Substitutions in a nanobody against an Alicyclobacillaceae transcriptional regulator

The target is the C-terminal part of a transcriptional regulatory protein from Alicyclobacillaceae. The site spans one face of a helix, some strand residues and the surrounding loops, and it mixes hydrophobic patches with several basic side chains.

Target sequence: MMWVQRGVNSIVEQPWKIHLGPNVYLDLRQEAVVRDGMVRNLSRLQFRLLHFLAQHLNTPVSTESLIEYVWGQTWVSRDELYVYISRIKRILEIDPTRPDHLLTVRGYGYLLRTEPPNYIPNMNRDG

Starting nanobody: QVQLVETGGGLVQPGGSLRLSCTASGFTLRKAQMEWVRQAPGKGLEWLSGIIPDGGYTYYADSVKGRFTISRDNAKNTLYLQMNSLQPDDTAVYFCARAKEGHDNYDDDYWGQGTQVTVSS

Every structure and binding outcome here is computed, not measured. Numbering runs sequentially along each chain, with no antibody scheme, and substitutions always refer to the binder.

At the start, binder I52 and P53 in CDR2 rest on target L103, and binder Y57 on target P60. In CDR1, Q33 hydrogen-bonds to the backbone of target T104 and E35 lies against target R106. In CDR3, E101 forms a salt bridge with target K89 and H103 contacts target Y82.

1. For I52W+K100A+H103Y, predicted binding is far weaker than for the starting nanobody, which remains the working design. Binder I52 and H103 had contacted target L103 and Y82 respectively, while K100 had no regular partner. The mutant cannot be placed reliably on the target. Tryptophan may be too bulky for the space beside target L103, but the three substitutions cannot be separated.

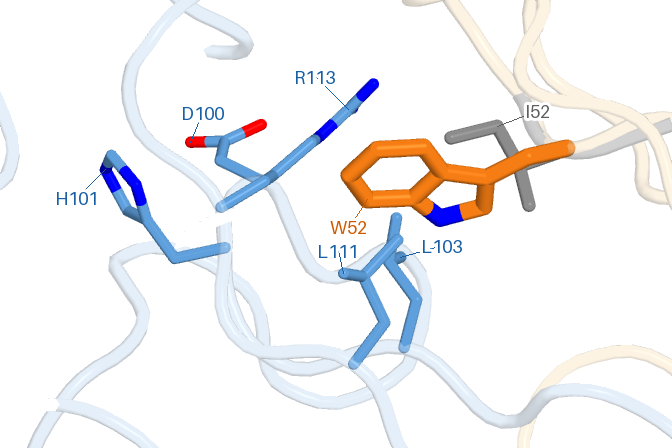
I52W laid onto the earlier pose, with the old side chain gray, the new one orange, and target D100, H101, L103, L111 and R113 blue. The close-ups each come from a single predicted structure, whose polar contacts are dashed; the text follows the consensus of the predictions, so the two can differ.

2. By the model's reckoning, I52Q+N105P is a far weaker binder than the working design. No convincing complex emerges. Glutamine puts a polar amide where isoleucine met target L103. Binder N105 only grazed target R78 and R106, but proline restricts the backbone and could reshape CDR3, so either substitution may be responsible.

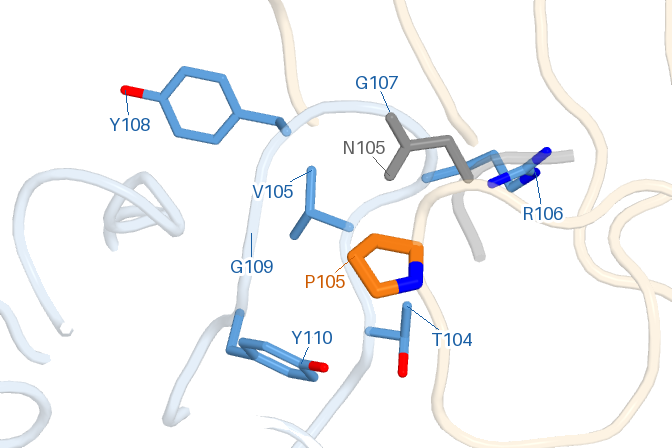
N105P, shown with the target stretch from T104 to Y110.

3. With E101D+D104K in place, the binder is predicted to outperform the working design, and both substitutions carry forward. Binder D101 keeps the salt bridge to target K89, now packs against target K89, T97 and P99, and makes a main-chain hydrogen bond with T97. Binder K104 only brushes target D79, where D104 had no steady contact. The shorter acid plausibly lets CDR3 sit closer, although its effect is not isolated.

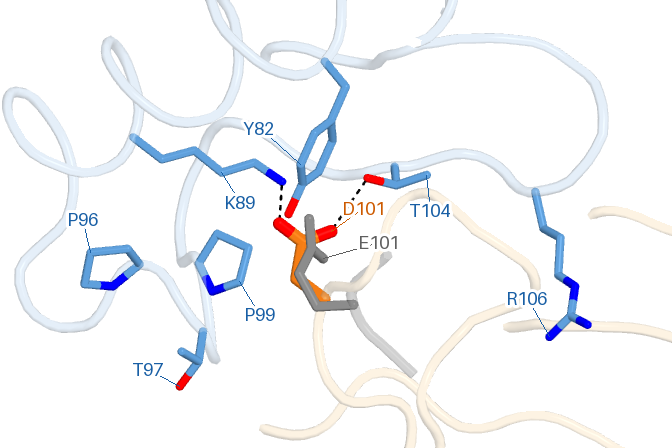
E101D among target residues including K89, T97, P99 and T104.

4. The R98Q mutant is predicted to bind less strongly than the working design. Binder R98 sits near the target's own R98, so removing a positive charge looks helpful on paper. However, glutamine finds no lasting partner and the pose moves. Binder D101 gains a hydrogen bond to target Y82 but loses its salt bridge and packing with target K89, and binder D54 leaves target Y119. The arginine may support the loop's position in a way that outweighs the repulsion.

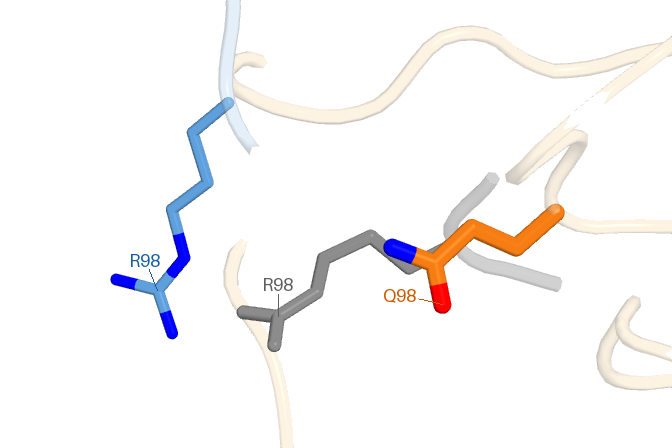
Binder substitution R98Q, shown with target R98.

5. In the model, D101W is about as good a binder as the working design, which keeps D101. Tryptophan gives up the salt bridge to target K89, retains the main-chain bond to target T97 and the contact with P99, and adds packing on target T104. Its broad ring may make up for the lost ion pair, so a charge seems dispensable here.

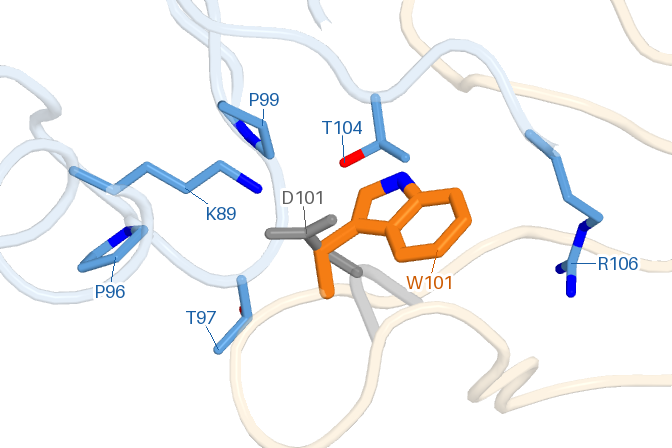
D101W with target K89, P96, T97, P99, T104 and R106.

6. With Y57V, the binder is expected to outperform the working design, and valine is kept. Tyrosine had been touching target P60 and V105, whereas valine touches only P60. Nearby, binder D54 trades its contact with target Y119 for packing on P117 and a salt bridge with R113. A compact hydrophobic side chain seems to cover the proline adequately while letting CDR2 settle toward that arginine.

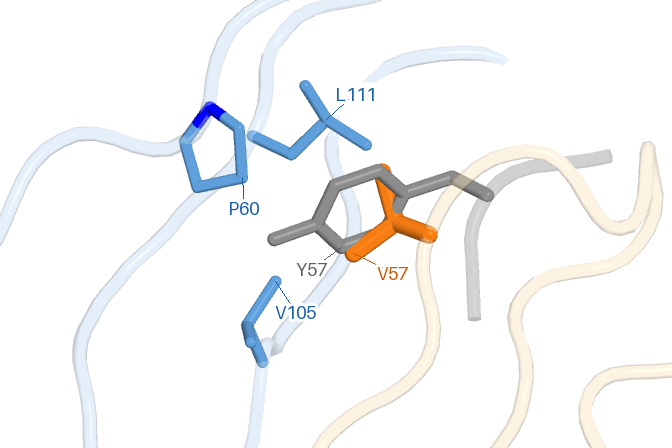
Y57V with target P60, V105 and L111.

7. Computed binding for D54P+R98F+D101T is far weaker than for the working design, with no dependable pose. The substitutions remove the acids that paired with target R113 and K89, along with the binder arginine near target R98. Proline may also distort the CDR2 turn. Since D101W tolerates losing the K89 salt bridge, that loss alone is an unlikely explanation.

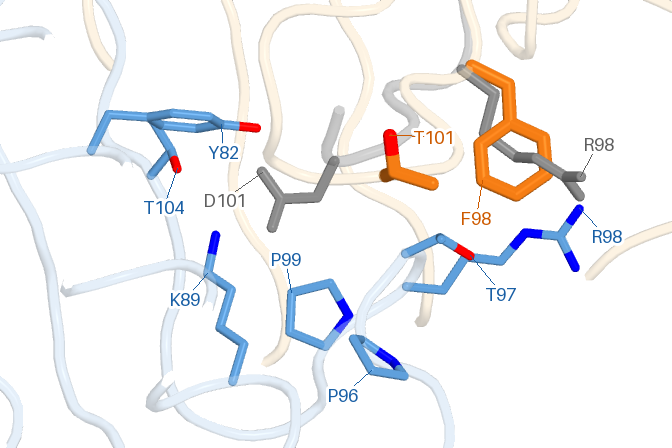
D101T and R98F laid onto the earlier pose, with target residues including K89, T97, R98 and P99.

8. The model makes E35N+G55L a much weaker binder than the working design and cannot settle on a placement. Binder E35 had formed a salt bridge with target R106, which the shorter, neutral asparagine cannot reproduce. Binder G55 had no consistent contact, but glycine allows turn shapes that leucine disfavors. Either could account for the drop.

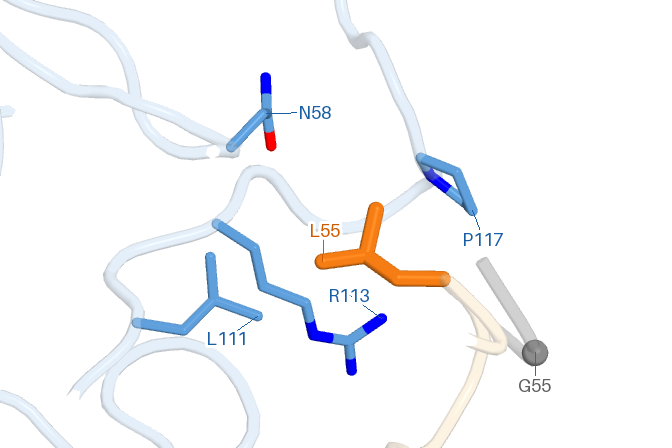
G55L laid onto the earlier pose, with target N58, L111, R113 and P117.

9. With K31Y+K100Y+K104D in place, the binder is predicted to beat the working design, and all three carry forward. Binder K31 had no stable partner, whereas Y31 lies against target Y119 and I120. Binder Y100 contacts target T97 as lysine did, and position 104, an aspartate again, still only skims target Y82. The pose adjusts: binder R30 hydrogen-bonds to the backbone of target N118, binder D101 bonds to target T104, binder D54 moves from target P117 to P116, and binder H103 leaves target Y82. The new aromatic packing at 31 is an appealing explanation, but it is not tested alone.

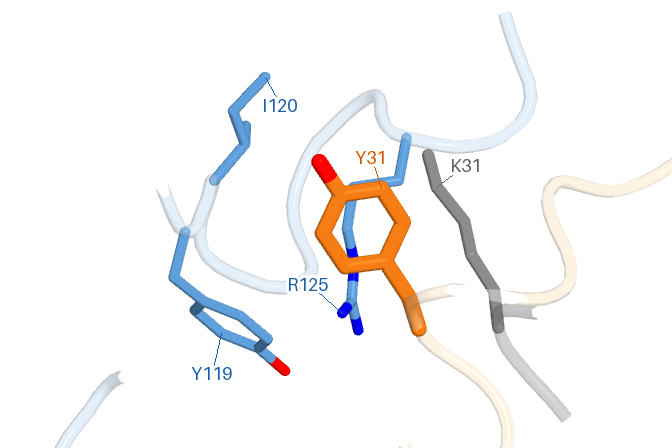
K31Y with target Y119, I120 and R125.

10. The I52Y+Y100N+H103T mutant is predicted to bind far less strongly than the working design, and its pose is unresolved. Binder I52 had nestled against target L103 and L111, and binder Y100 against target T97. Binder H103 had hydrogen-bonded to target R90 and, through its backbone, to S86. Tyrosine may crowd the leucine patch, though every replacement of I52 so far comes with other substitutions.

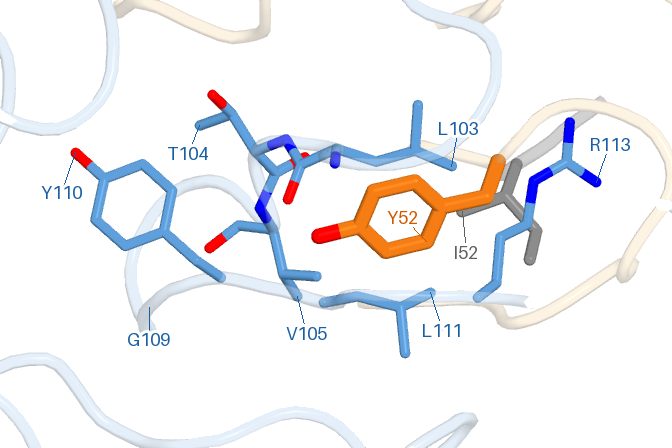
I52Y laid onto the earlier pose, with target residues including L103, V105, L111 and R113.

11. By the model's estimate, P53G is a far weaker binder than the working design. The proline only lightly touches target L103 and R113, and glycine still grazes R113, so direct contacts explain little. Other losses appear nearby: binder R30, Y31 and D54 let go of target N118, I120 and P116 respectively. Proline's rigidity probably holds CDR2 in a shape that supports those contacts.

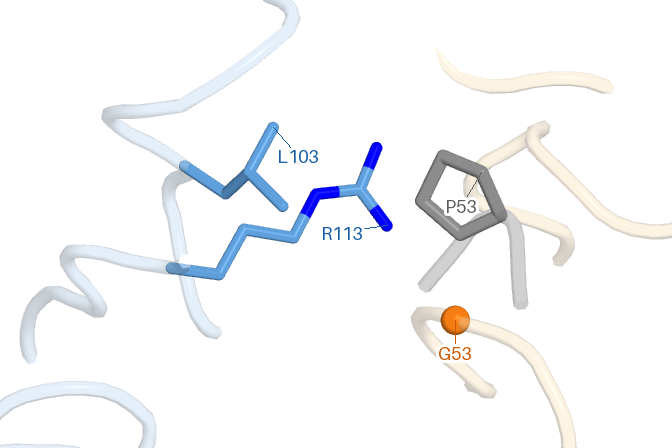
P53G with target L103 and R113.

12. Carrying Y31S+D101E+H103G, the binder is expected to underperform the working design. Serine loses the packing on target Y119 and I120, and glycine loses the hydrogen bonds to target S86 and R90. Binder E101 preserves most of the aspartate's contacts, including the salt bridge to target K89, but binder positions 101, 102 and 106 each lose an interaction with target Y82. The cost may be shared between the target's helix and its loop near the chain end.

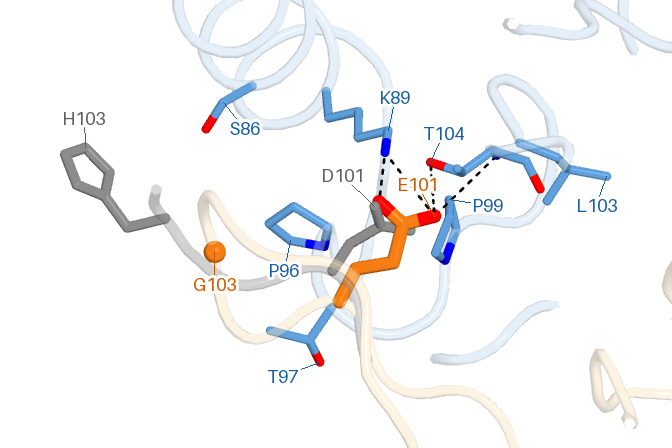
D101E and H103G, with target residues including S86, K89, T97 and T104.

13. For D54E+G102A+D109I, modelled binding falls far below that of the working design, and no trustworthy pose is found. Binder D54 and D109 had formed salt bridges with target R113 and R98 respectively, and the backbone of binder G102 had bonded to target Y82. Glutamate keeps the charge but alters its reach, alanine may strain the loop, and isoleucine removes a countercharge. Which matters most is unclear.

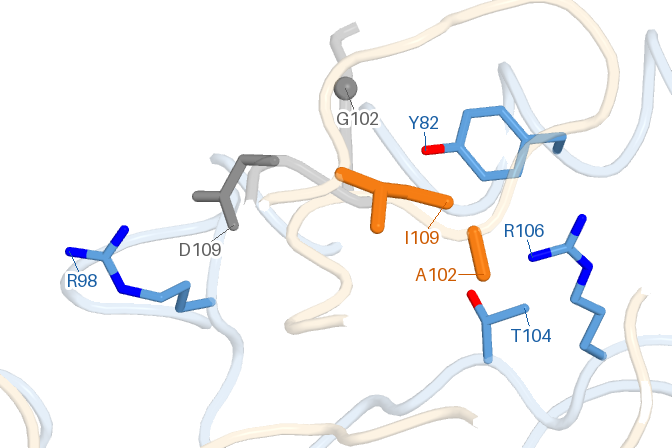
G102A and D109I laid onto the earlier pose, with target Y82, R98, T104 and R106.

14. The model rates Y31S+D54I+D101Q a much weaker binder than the working design. Serine again gives up target Y119 and I120. Binder I54 reaches Y119 instead, at the expense of the salt bridge to target R113 and the packing on P116. Binder Q101 keeps much of its network, but meets target K89 with only a hydrogen bond and drops the bond to target Y82. The pose shifts, and binder R30 releases target N118. The new hydrophobic contact apparently cannot offset these combined losses.

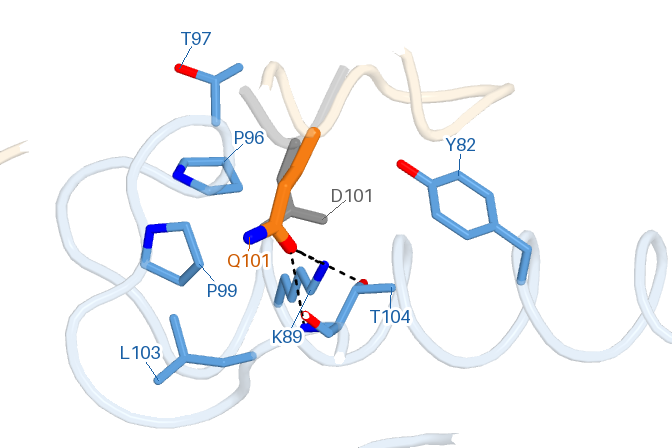
D101Q, with target residues including Y82, K89, T97, P99 and T104.

15. With E35Q+N105L in place, the binder is predicted to underperform the working design by a wide margin, and no reliable complex forms in the model. Glutamine keeps the size of binder E35 but lacks the charge that paired with target R106. Binder N105 had bonded to target Y82 through its backbone, which leucine could disturb indirectly. Together with mutant 8, this suggests that the acid at 35 matters, though neither isolates it.

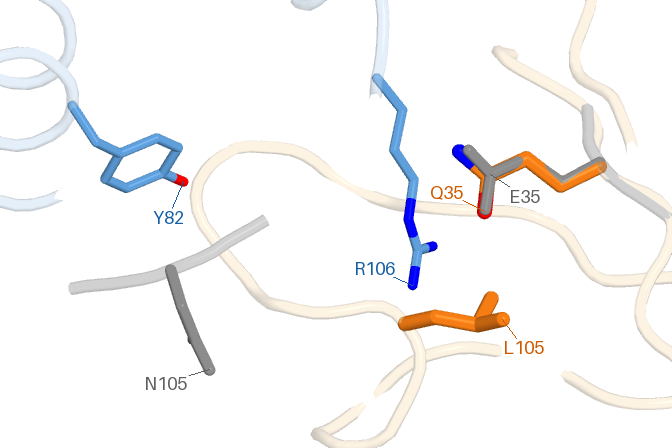
E35Q and N105L laid onto the earlier pose, with target Y82 and R106.

The best design overall is mutant 9, which differs from the start by K31Y+Y57V+K100Y+E101D. Its predicted binding is far better than the starting nanobody's, with moderate confidence in the modelled interface.

Final sequence: QVQLVETGGGLVQPGGSLRLSCTASGFTLRYAQMEWVRQAPGKGLEWLSGIIPDGGVTYYADSVKGRFTISRDNAKNTLYLQMNSLQPDDTAVYFCARAYDGHDNYDDDYWGQGTQVTVSS

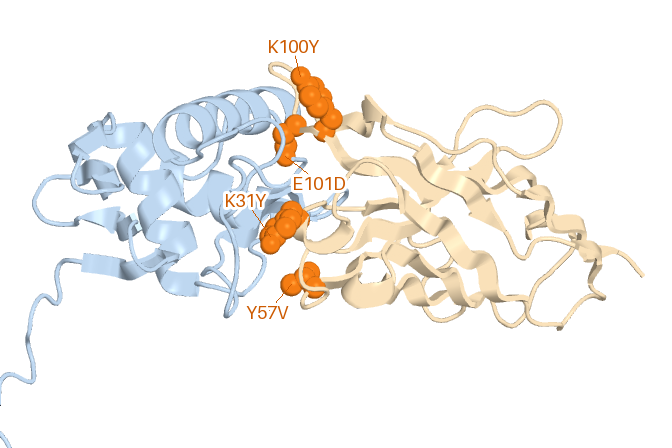
The whole final complex, with the target pale blue, the binder pale orange and side chains that differ from the start as orange spheres.

For this target, the predictions favor acids facing its basic residues: binder E35 and D108 at target R106, D54 at target R113, D101 at target K89, and D109 at target R98. Position 101 also accepts tryptophan, so a close fit against the target's T97–P99 loop may count for as much as charge there.

They also favor compact hydrophobic side chains in CDR2, with I52 on target L103 and L111 and V57 on target P60. The best design puts aromatics elsewhere: binder Y31 on target Y119 and I120, Y100 on target T97, and Y106 on target Y82. Hydrogen bonds from binder G102, H103 and N105 engage the target's helix.

The clearest things to avoid are glycine at binder P53 and glutamine at binder R98, each of which lowers predicted binding by itself. Bulky or polar residues at 52, neutral ones at 35, and replacements of D54 or H103 also fare poorly, though that evidence comes only from combined substitutions.